# Designing a minibinder against HPr

The target is the phosphocarrier protein HPr from Actinomycetota.

Target sequence: MASTTVTVGSTVGLHARPATVIAEAAAAYDDEILISLVDGDEDDEPADATSSLMIMALGAEHGDSVTVSSDDADAVAAIAALVEKNLDEE

Starting binder: MSRRMRRFLEIIQNLPETIEILQEQGYDDDEVLRHIRDFAERFASPEFTERILDIVREYLRRQNQ

Predicted starting complex, target first:
């Protein structure tokens, strides 16, 4: 199990557009990829990174810290890099 | 109300936009329904989930007319 913690770079947070970009990238990997808020509330469960809806439901905003985890370390690195990007560019 | 539940309610409150997000990812009607069912089941009763899915089915049906 690999994991890394990164800061959400999207200025609008992980809303529809960034969530879709992340979900489409995550679909390329066979292993499960999970995203969770670092200081989330007691009931927060990790989001399946292939589900744009579950990513949006995290409520992750610009500057929040999230942990990306998977058995595939390459998947963790790729998805974490997308979370850190300002995907609202353009 | 928890942050997670608030986000869920916001997402299902705007089902047309939610459906279009999934369609832009390339999902067909059956896949859209499956994704919304899987999502809704985490937050809502089976009965409420089915009501959400009825609305989604009606929206998809209207798109195909």
């Amino acid at each position: 199990m690999a994991s890394t913690t990164v800061t959400v770079g999207s200025t609008v947070g992980l809303h529809a557009r960034p969530a879709t970009v992340i979900a489409e990238a995550a679909a390329a990997y066979d292993d499960e990829i999970l995203i969770s808020l670092v200081d989330g509330d007691e009931d927060d469960e990790p989001a399946d990174a292939t589900s744009s809806l579950m990513i949006m439901a995290l409520g992750a905003e610009h500057g929040d810290s999230v942990t990306v985890s998977s058995d595939d370390a390459d998947a963790v690195a790729a998805i974490a890099a997308l979370v850190e990007k300002n995907l609202d560019e353009e | 109300m928890s942050r997670r539940m608030r986000r869920f309610l916001e997402i299902i409150q705007n089902l047309p936009e939610t459906i279009e997000i999934l369609q832009e990812q390339g999902y067909d009607d059956d896949e859209v329904l499956r994704h919304i069912r899987d999502f809704a089941e985490r937050f809502a009763s089976p009965e409420f989930t089915e009501r959400i899915l009825d609305i989604v089915r009606e929206y998809l049906r209207r798109q195909n007319q």

All structures and outcomes here are computed from models of the binding interface, not measured.

## The first helix and the interface rim

Round 1 tests R4V+Q25T. Binder Arg4 rests against target Asp44, while binder Gln25 touches target Thr20 and Glu24 and hydrogen-bonds to Ser52. The pair ranks lower than the starting design, which remains the parent, meaning the best design so far. Val4 still meets Asp44, but Thr25 touches target Ala16 and Thr20 without the hydrogen bond. The binder also shifts, drawing its Ile11 off target Met56 and Ala57. These losses may explain the drop, though neither change can be blamed alone.

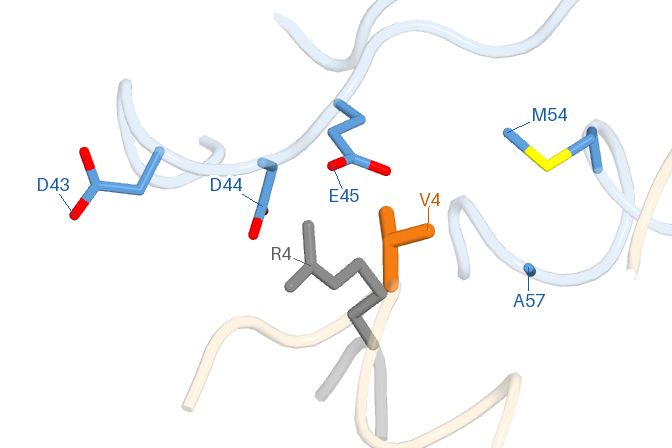
R4V near target Asp44, Glu45 and Ala57, with the old side chain gray, the new one orange and target residues blue. Dashes in these pictures mark polar contacts in a single prediction; the text follows the consensus of the predictions, so the two can differ.

Round 2 makes E20G+D30R, at two binder positions with no lasting contact with HPr. The combination is computed to be favorable and becomes the parent. Neither new residue settles against the target, so the contacts do not explain the gain.

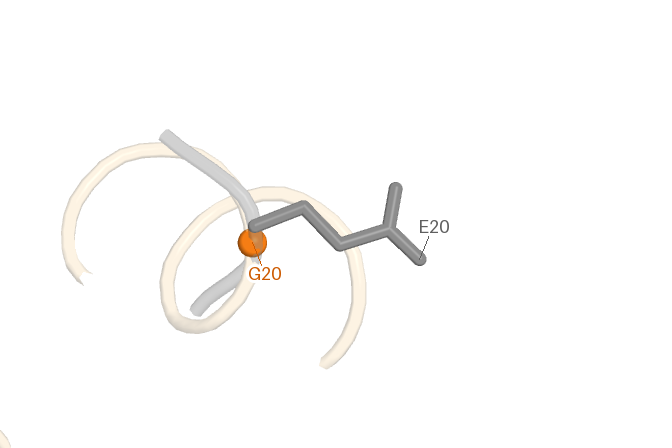
E20G, with no target residue near enough to show.

In round 3, R7S replaces an arginine that lies against target Ala57 and Gly59 and hydrogen-bonds to the backbone of Met56. The variant ranks lower and is dropped. Serine keeps only the Ala57 contact, probably because it is too short to reach the other partners.

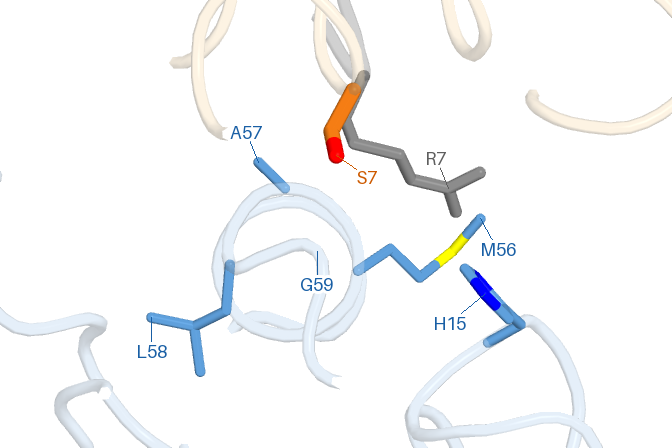
R7S beside target Met56, Ala57 and Gly59.

## The hydrophobic patch and its surroundings

Round 4 tries L22F, where the binder's leucine sits against target Leu53. This change is computed to be strongly unfavorable, so leucine stays. Phenylalanine still touches Leu53, and binder Glu24 gains a salt bridge to target Arg17, but binder Gln25 loses its hydrogen bond to target Ser52. The larger ring may disturb the fit of the second helix.

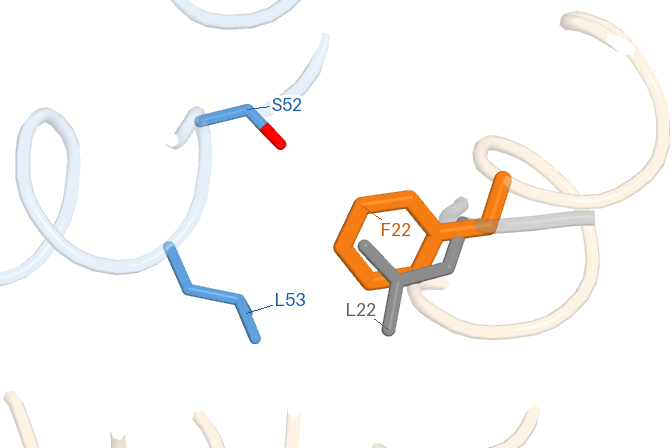
L22F next to target Ser52 and Leu53.

Round 5 combines I11V+E24Y. Binder Ile11 contacts target Met56 and Ala57, whereas binder Glu24 only grazes the target's own Glu24. The design ranks far lower and is discarded. The model cannot place it reliably on HPr, leaving no new contacts to interpret. Reduced hydrophobic packing at position 11 is a possible cause, but so is the added tyrosine.

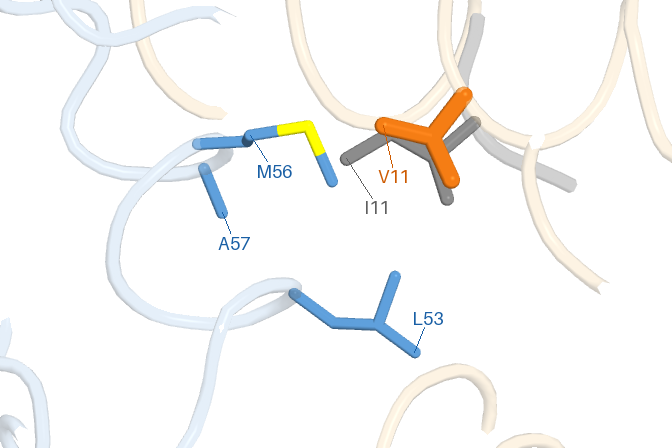
I11V with target Leu53, Met56 and Ala57.

In round 6, F39V replaces a ring on the binder's third helix that spans target Leu53, Met54 and Ala57. The result ranks far below the parent, which is retained. Valine reaches Leu53 and Met54 but not Ala57, and binder Arg3 leaves target Leu37. New hydrogen bonds to the target backbone elsewhere apparently cannot make up for poorer coverage of this nonpolar patch.

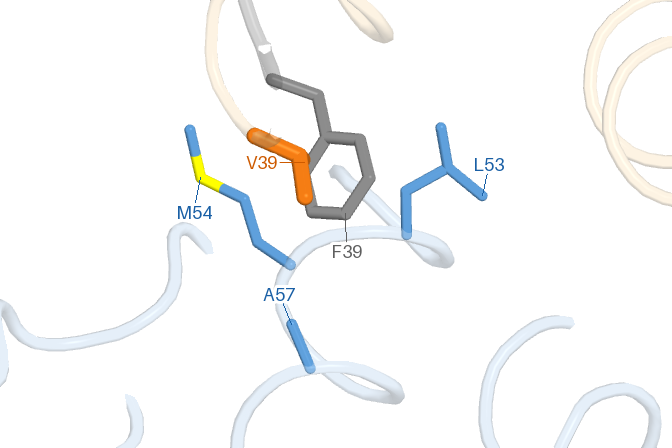
F39V facing target Leu53, Met54 and Ala57.

Round 7 tests S2Y near the binder's amino terminus, where serine brushes target Asp41. It is computed to be unfavorable and is not kept. Tyrosine makes the same marginal contact, so the interface offers no clear reason.

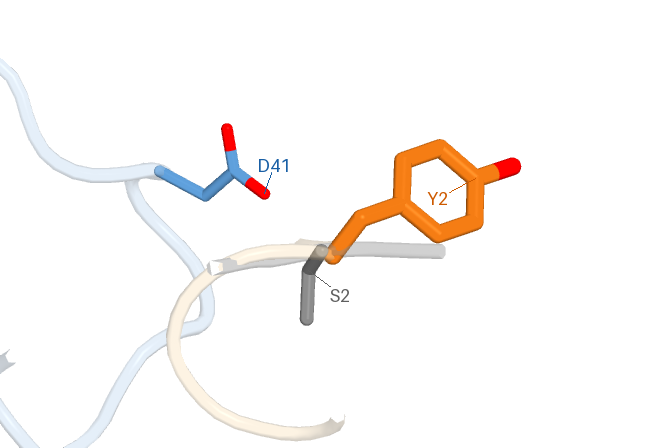
S2Y near target Asp41.

Round 8 introduces I36E+F39Y. Binder Ile36 lies just within reach of target Leu53, and binder Phe39 covers target Leu53, Met54 and Ala57. Together the changes rank far lower, and both are dropped. No dependable model of the complex emerges. Placing a charge and a hydroxyl beside nonpolar side chains could be costly, since both groups prefer water, but this round cannot separate their effects.

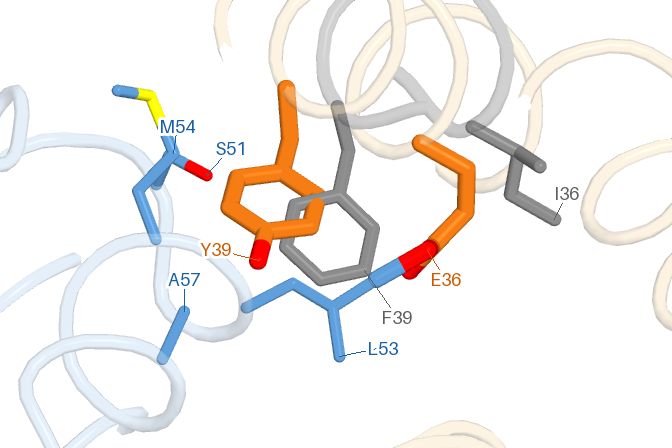
I36E+F39Y with target Ser51, Leu53, Met54 and Ala57.

## The first two helices along the target

Round 9 makes R3Q. Binder Arg3 touches target Leu37 and Gly59, hydrogen-bonds to the Gly59 backbone and forms a salt bridge with Asp64. The ranking is essentially unchanged, and the parent stays. Glutamine gives up those contacts and merely skims target Asp41. The arginine's interactions may be worth little because water competes for them at the rim.

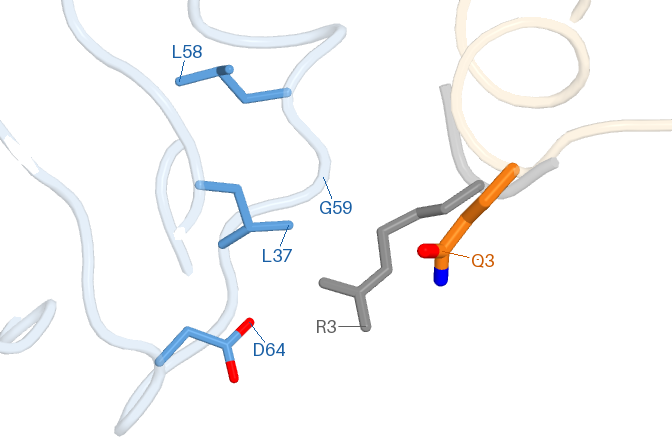
R3Q near target Leu37, Gly59 and Asp64.

In round 10, T18A alters a binder threonine that leans on target Leu53. The design ranks higher and becomes the parent. Alanine preserves the contact, and its small side chain, lacking a hydroxyl, plausibly suits the nonpolar leucine better.

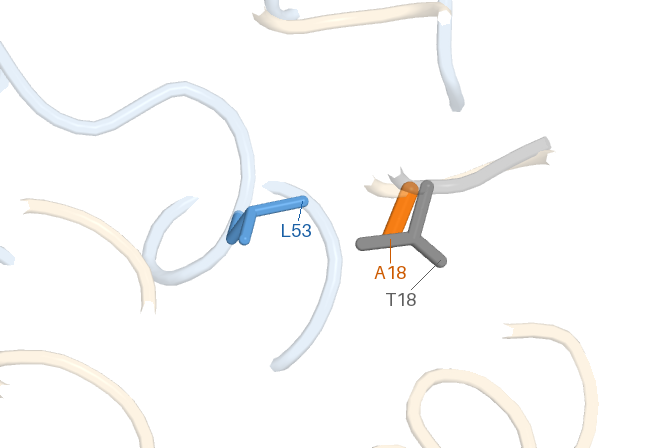
T18A beside target Leu53.

Round 11 tries R3V, removing the arginine that meets target Leu37 and Gly59 and pairs with Asp64. It is computed to be about neutral and is not adopted. Valine retains only a faint contact with Gly59. As with glutamine, the result suggests that this salt bridge is dispensable.

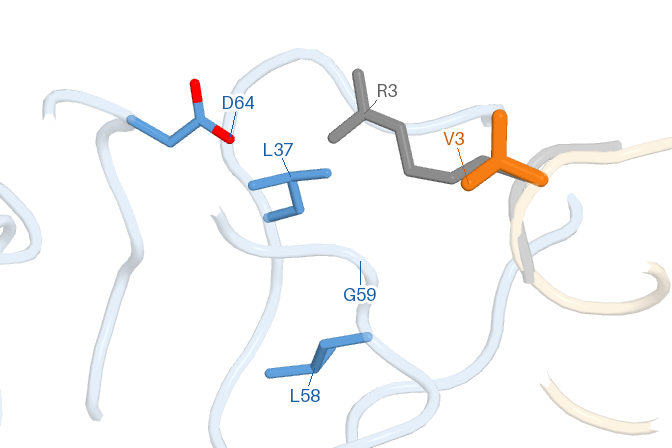
R3V with target Leu37, Gly59 and Asp64.

Round 12 tests R7V. In this parent, binder Arg7 contacts target Ala57 and Gly59 and forms a salt bridge with Glu61. The variant ranks lower, so arginine remains. Valine touches only Ala57, which binder Phe43 now meets too. Polar serine and nonpolar valine both fall short here, suggesting that arginine's length, charge or both matter.

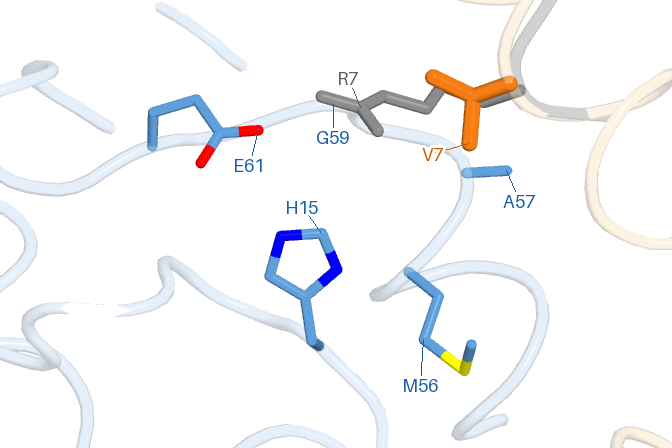
R7V near target Ala57, Gly59 and Glu61.

## Around target Ser52 and Leu53

Round 13 pairs L22Y+F39L. Both original binder residues touch target Leu53, with Phe39 extending to target Met54 and Ala57. The pair is computed to be strongly unfavorable and is rejected. Tyr22 keeps Leu53 and adds a hydrogen bond to target Ser51, while Leu39 misses Ala57. Among other rearrangements, binder Ile21 leaves target Ala16 and binder Gln25 leaves target Thr20. Excess bulk at 22 and too little at 39 would fit earlier rounds, although either could dominate.

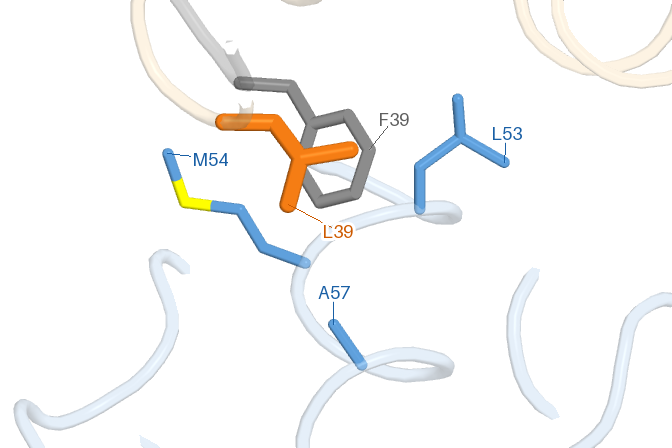
F39L facing target Leu53, Met54 and Ala57.

Round 14 applies L22F to the parent that now carries Ala18, with binder Leu22 still against target Leu53. Once again it ranks far lower and is dropped. The ring keeps that contact, but the hydrogen bond from binder Gln25 to target Ser52 disappears as before. A smaller neighbor at 18 seemingly does not make room for an aromatic ring.

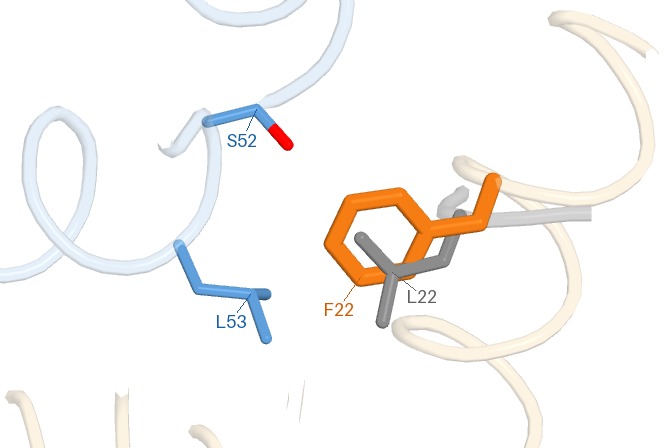
L22F alongside target Ser52 and Leu53.

Round 15 makes I21H+I36M. Binder Ile21 lies against target Ala16 and Met56, and binder Ile36 hardly reaches target Leu53. The outcome is computed to be highly unfavorable, leaving the parent in place. His21 adds hydrogen bonds to target Thr20 and Ser52, and Met36 settles onto Leu53. However, binder Arg7 loses its salt bridge to target Glu61, and binder Ala18 parts from Leu53. These losses, or the cost of burying a polar ring, may outweigh the new contacts; neither change is tested alone.

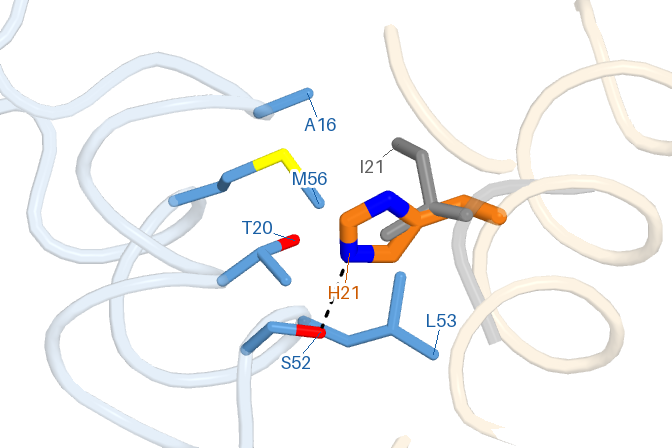
I21H among target Ala16, Thr20, Ser52 and Met56.

## The target's acidic loop and neighboring helix

In round 16, R4Q replaces an arginine that touches target Asp44 and Leu58 and hydrogen-bonds to the backbone of Glu45. This design ranks higher and is carried forward. Glutamine keeps Asp44 and the hydrogen bond, trading Leu58 for close contact with target Glu45 and Ala57, while binder Ser2 settles against target Asp41. A compact polar side chain seems to fit better here, even though the acidic surroundings might suggest arginine.

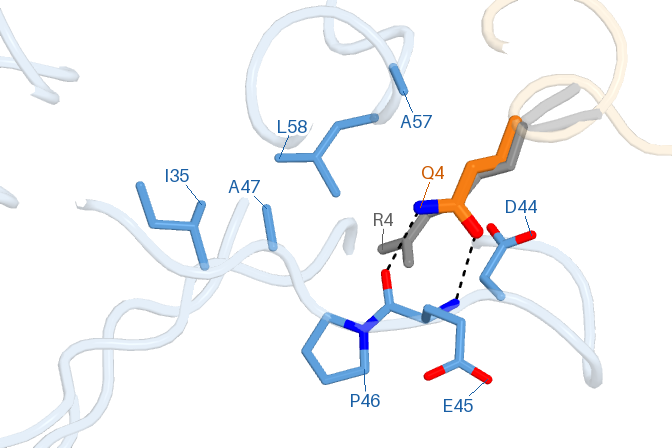
R4Q with target Asp44, Glu45, Ala57 and Leu58.

Round 17 tests H35R, where the binder's histidine has only glancing contact with target Thr50 and Ser51. It ranks about level with the parent and is not kept. Arginine hydrogen-bonds to the Thr50 backbone, but binder Ala18 loses target Leu53, so gain and loss may cancel.

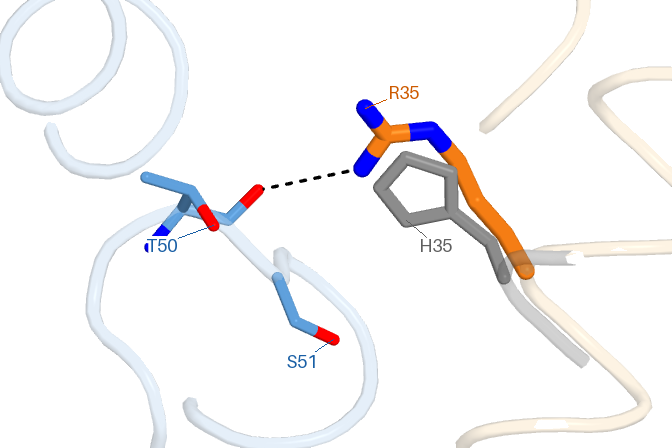
H35R near target Thr50 and Ser51.

Round 18 makes F39Y alone, changing the ring that covers target Leu53, Met54 and Ala57. The change is computed to be strongly unfavorable, and phenylalanine stays. Tyrosine touches the same residues, yet binder Gln4 loses its packing against target Glu45 and Ala57, and binder Ile11 also loses Ala57. The hydroxyl is probably hard to accommodate and disturbs nearby packing. This change could therefore have been enough to cause the drop in round 8.

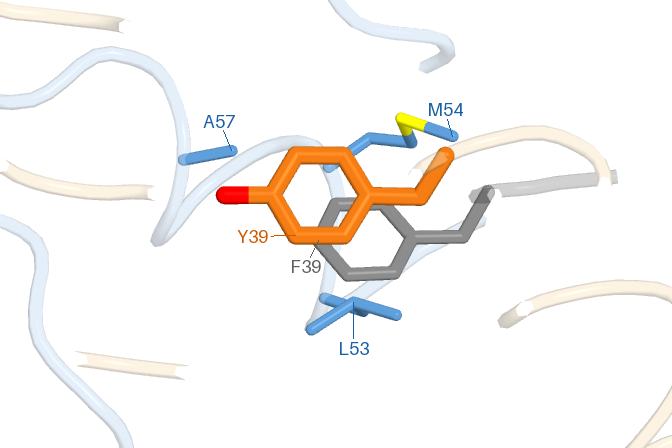
F39Y against target Leu53, Met54 and Ala57.

## The whole interface

The best design carries R4Q+T18A+E20G+D30R. It ranks far higher than the start, and its interface is predicted with confidence.

Final binder: MSRQMRRFLEIIQNLPEAIGILQEQGYDDREVLRHIRDFAERFASPEFTERILDIVREYLRRQNQ

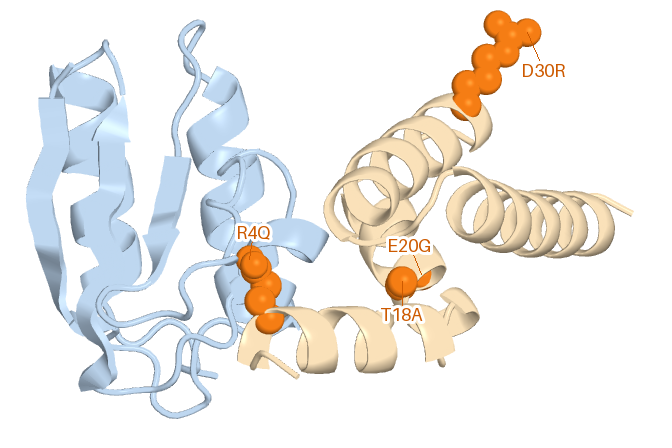
The final complex, with HPr pale blue, the binder pale orange and side chains that differ from the start as orange spheres.

The predictions favor a closely fitted nonpolar surface over target Leu53, Met54, Met56 and Ala57. On the binder, that means phenylalanine at 39, leucine at 22 and a small alanine at 18. Ile11 and Ile21 complete this surface, and Gln25 hydrogen-bonds to target Ser52 beside it, although these three are changed only in pairs, making their individual importance less certain.

At the rim, the models prefer a long, positive arginine at binder position 7, near target Glu61, and glutamine at 4, hydrogen-bonded to the backbone of target Glu45. Binder positions 3 and 35 tolerate the replacements tried, while Gly20 and Arg30 are favored together for reasons the contacts do not reveal.

For better predicted binding, avoid aromatic rings at binder position 22, smaller or hydroxyl-bearing side chains at 39, short ones at 7 and tyrosine at 2. Be wary, too, of extra hydrogen bonds that come at the expense of the central hydrophobic fit.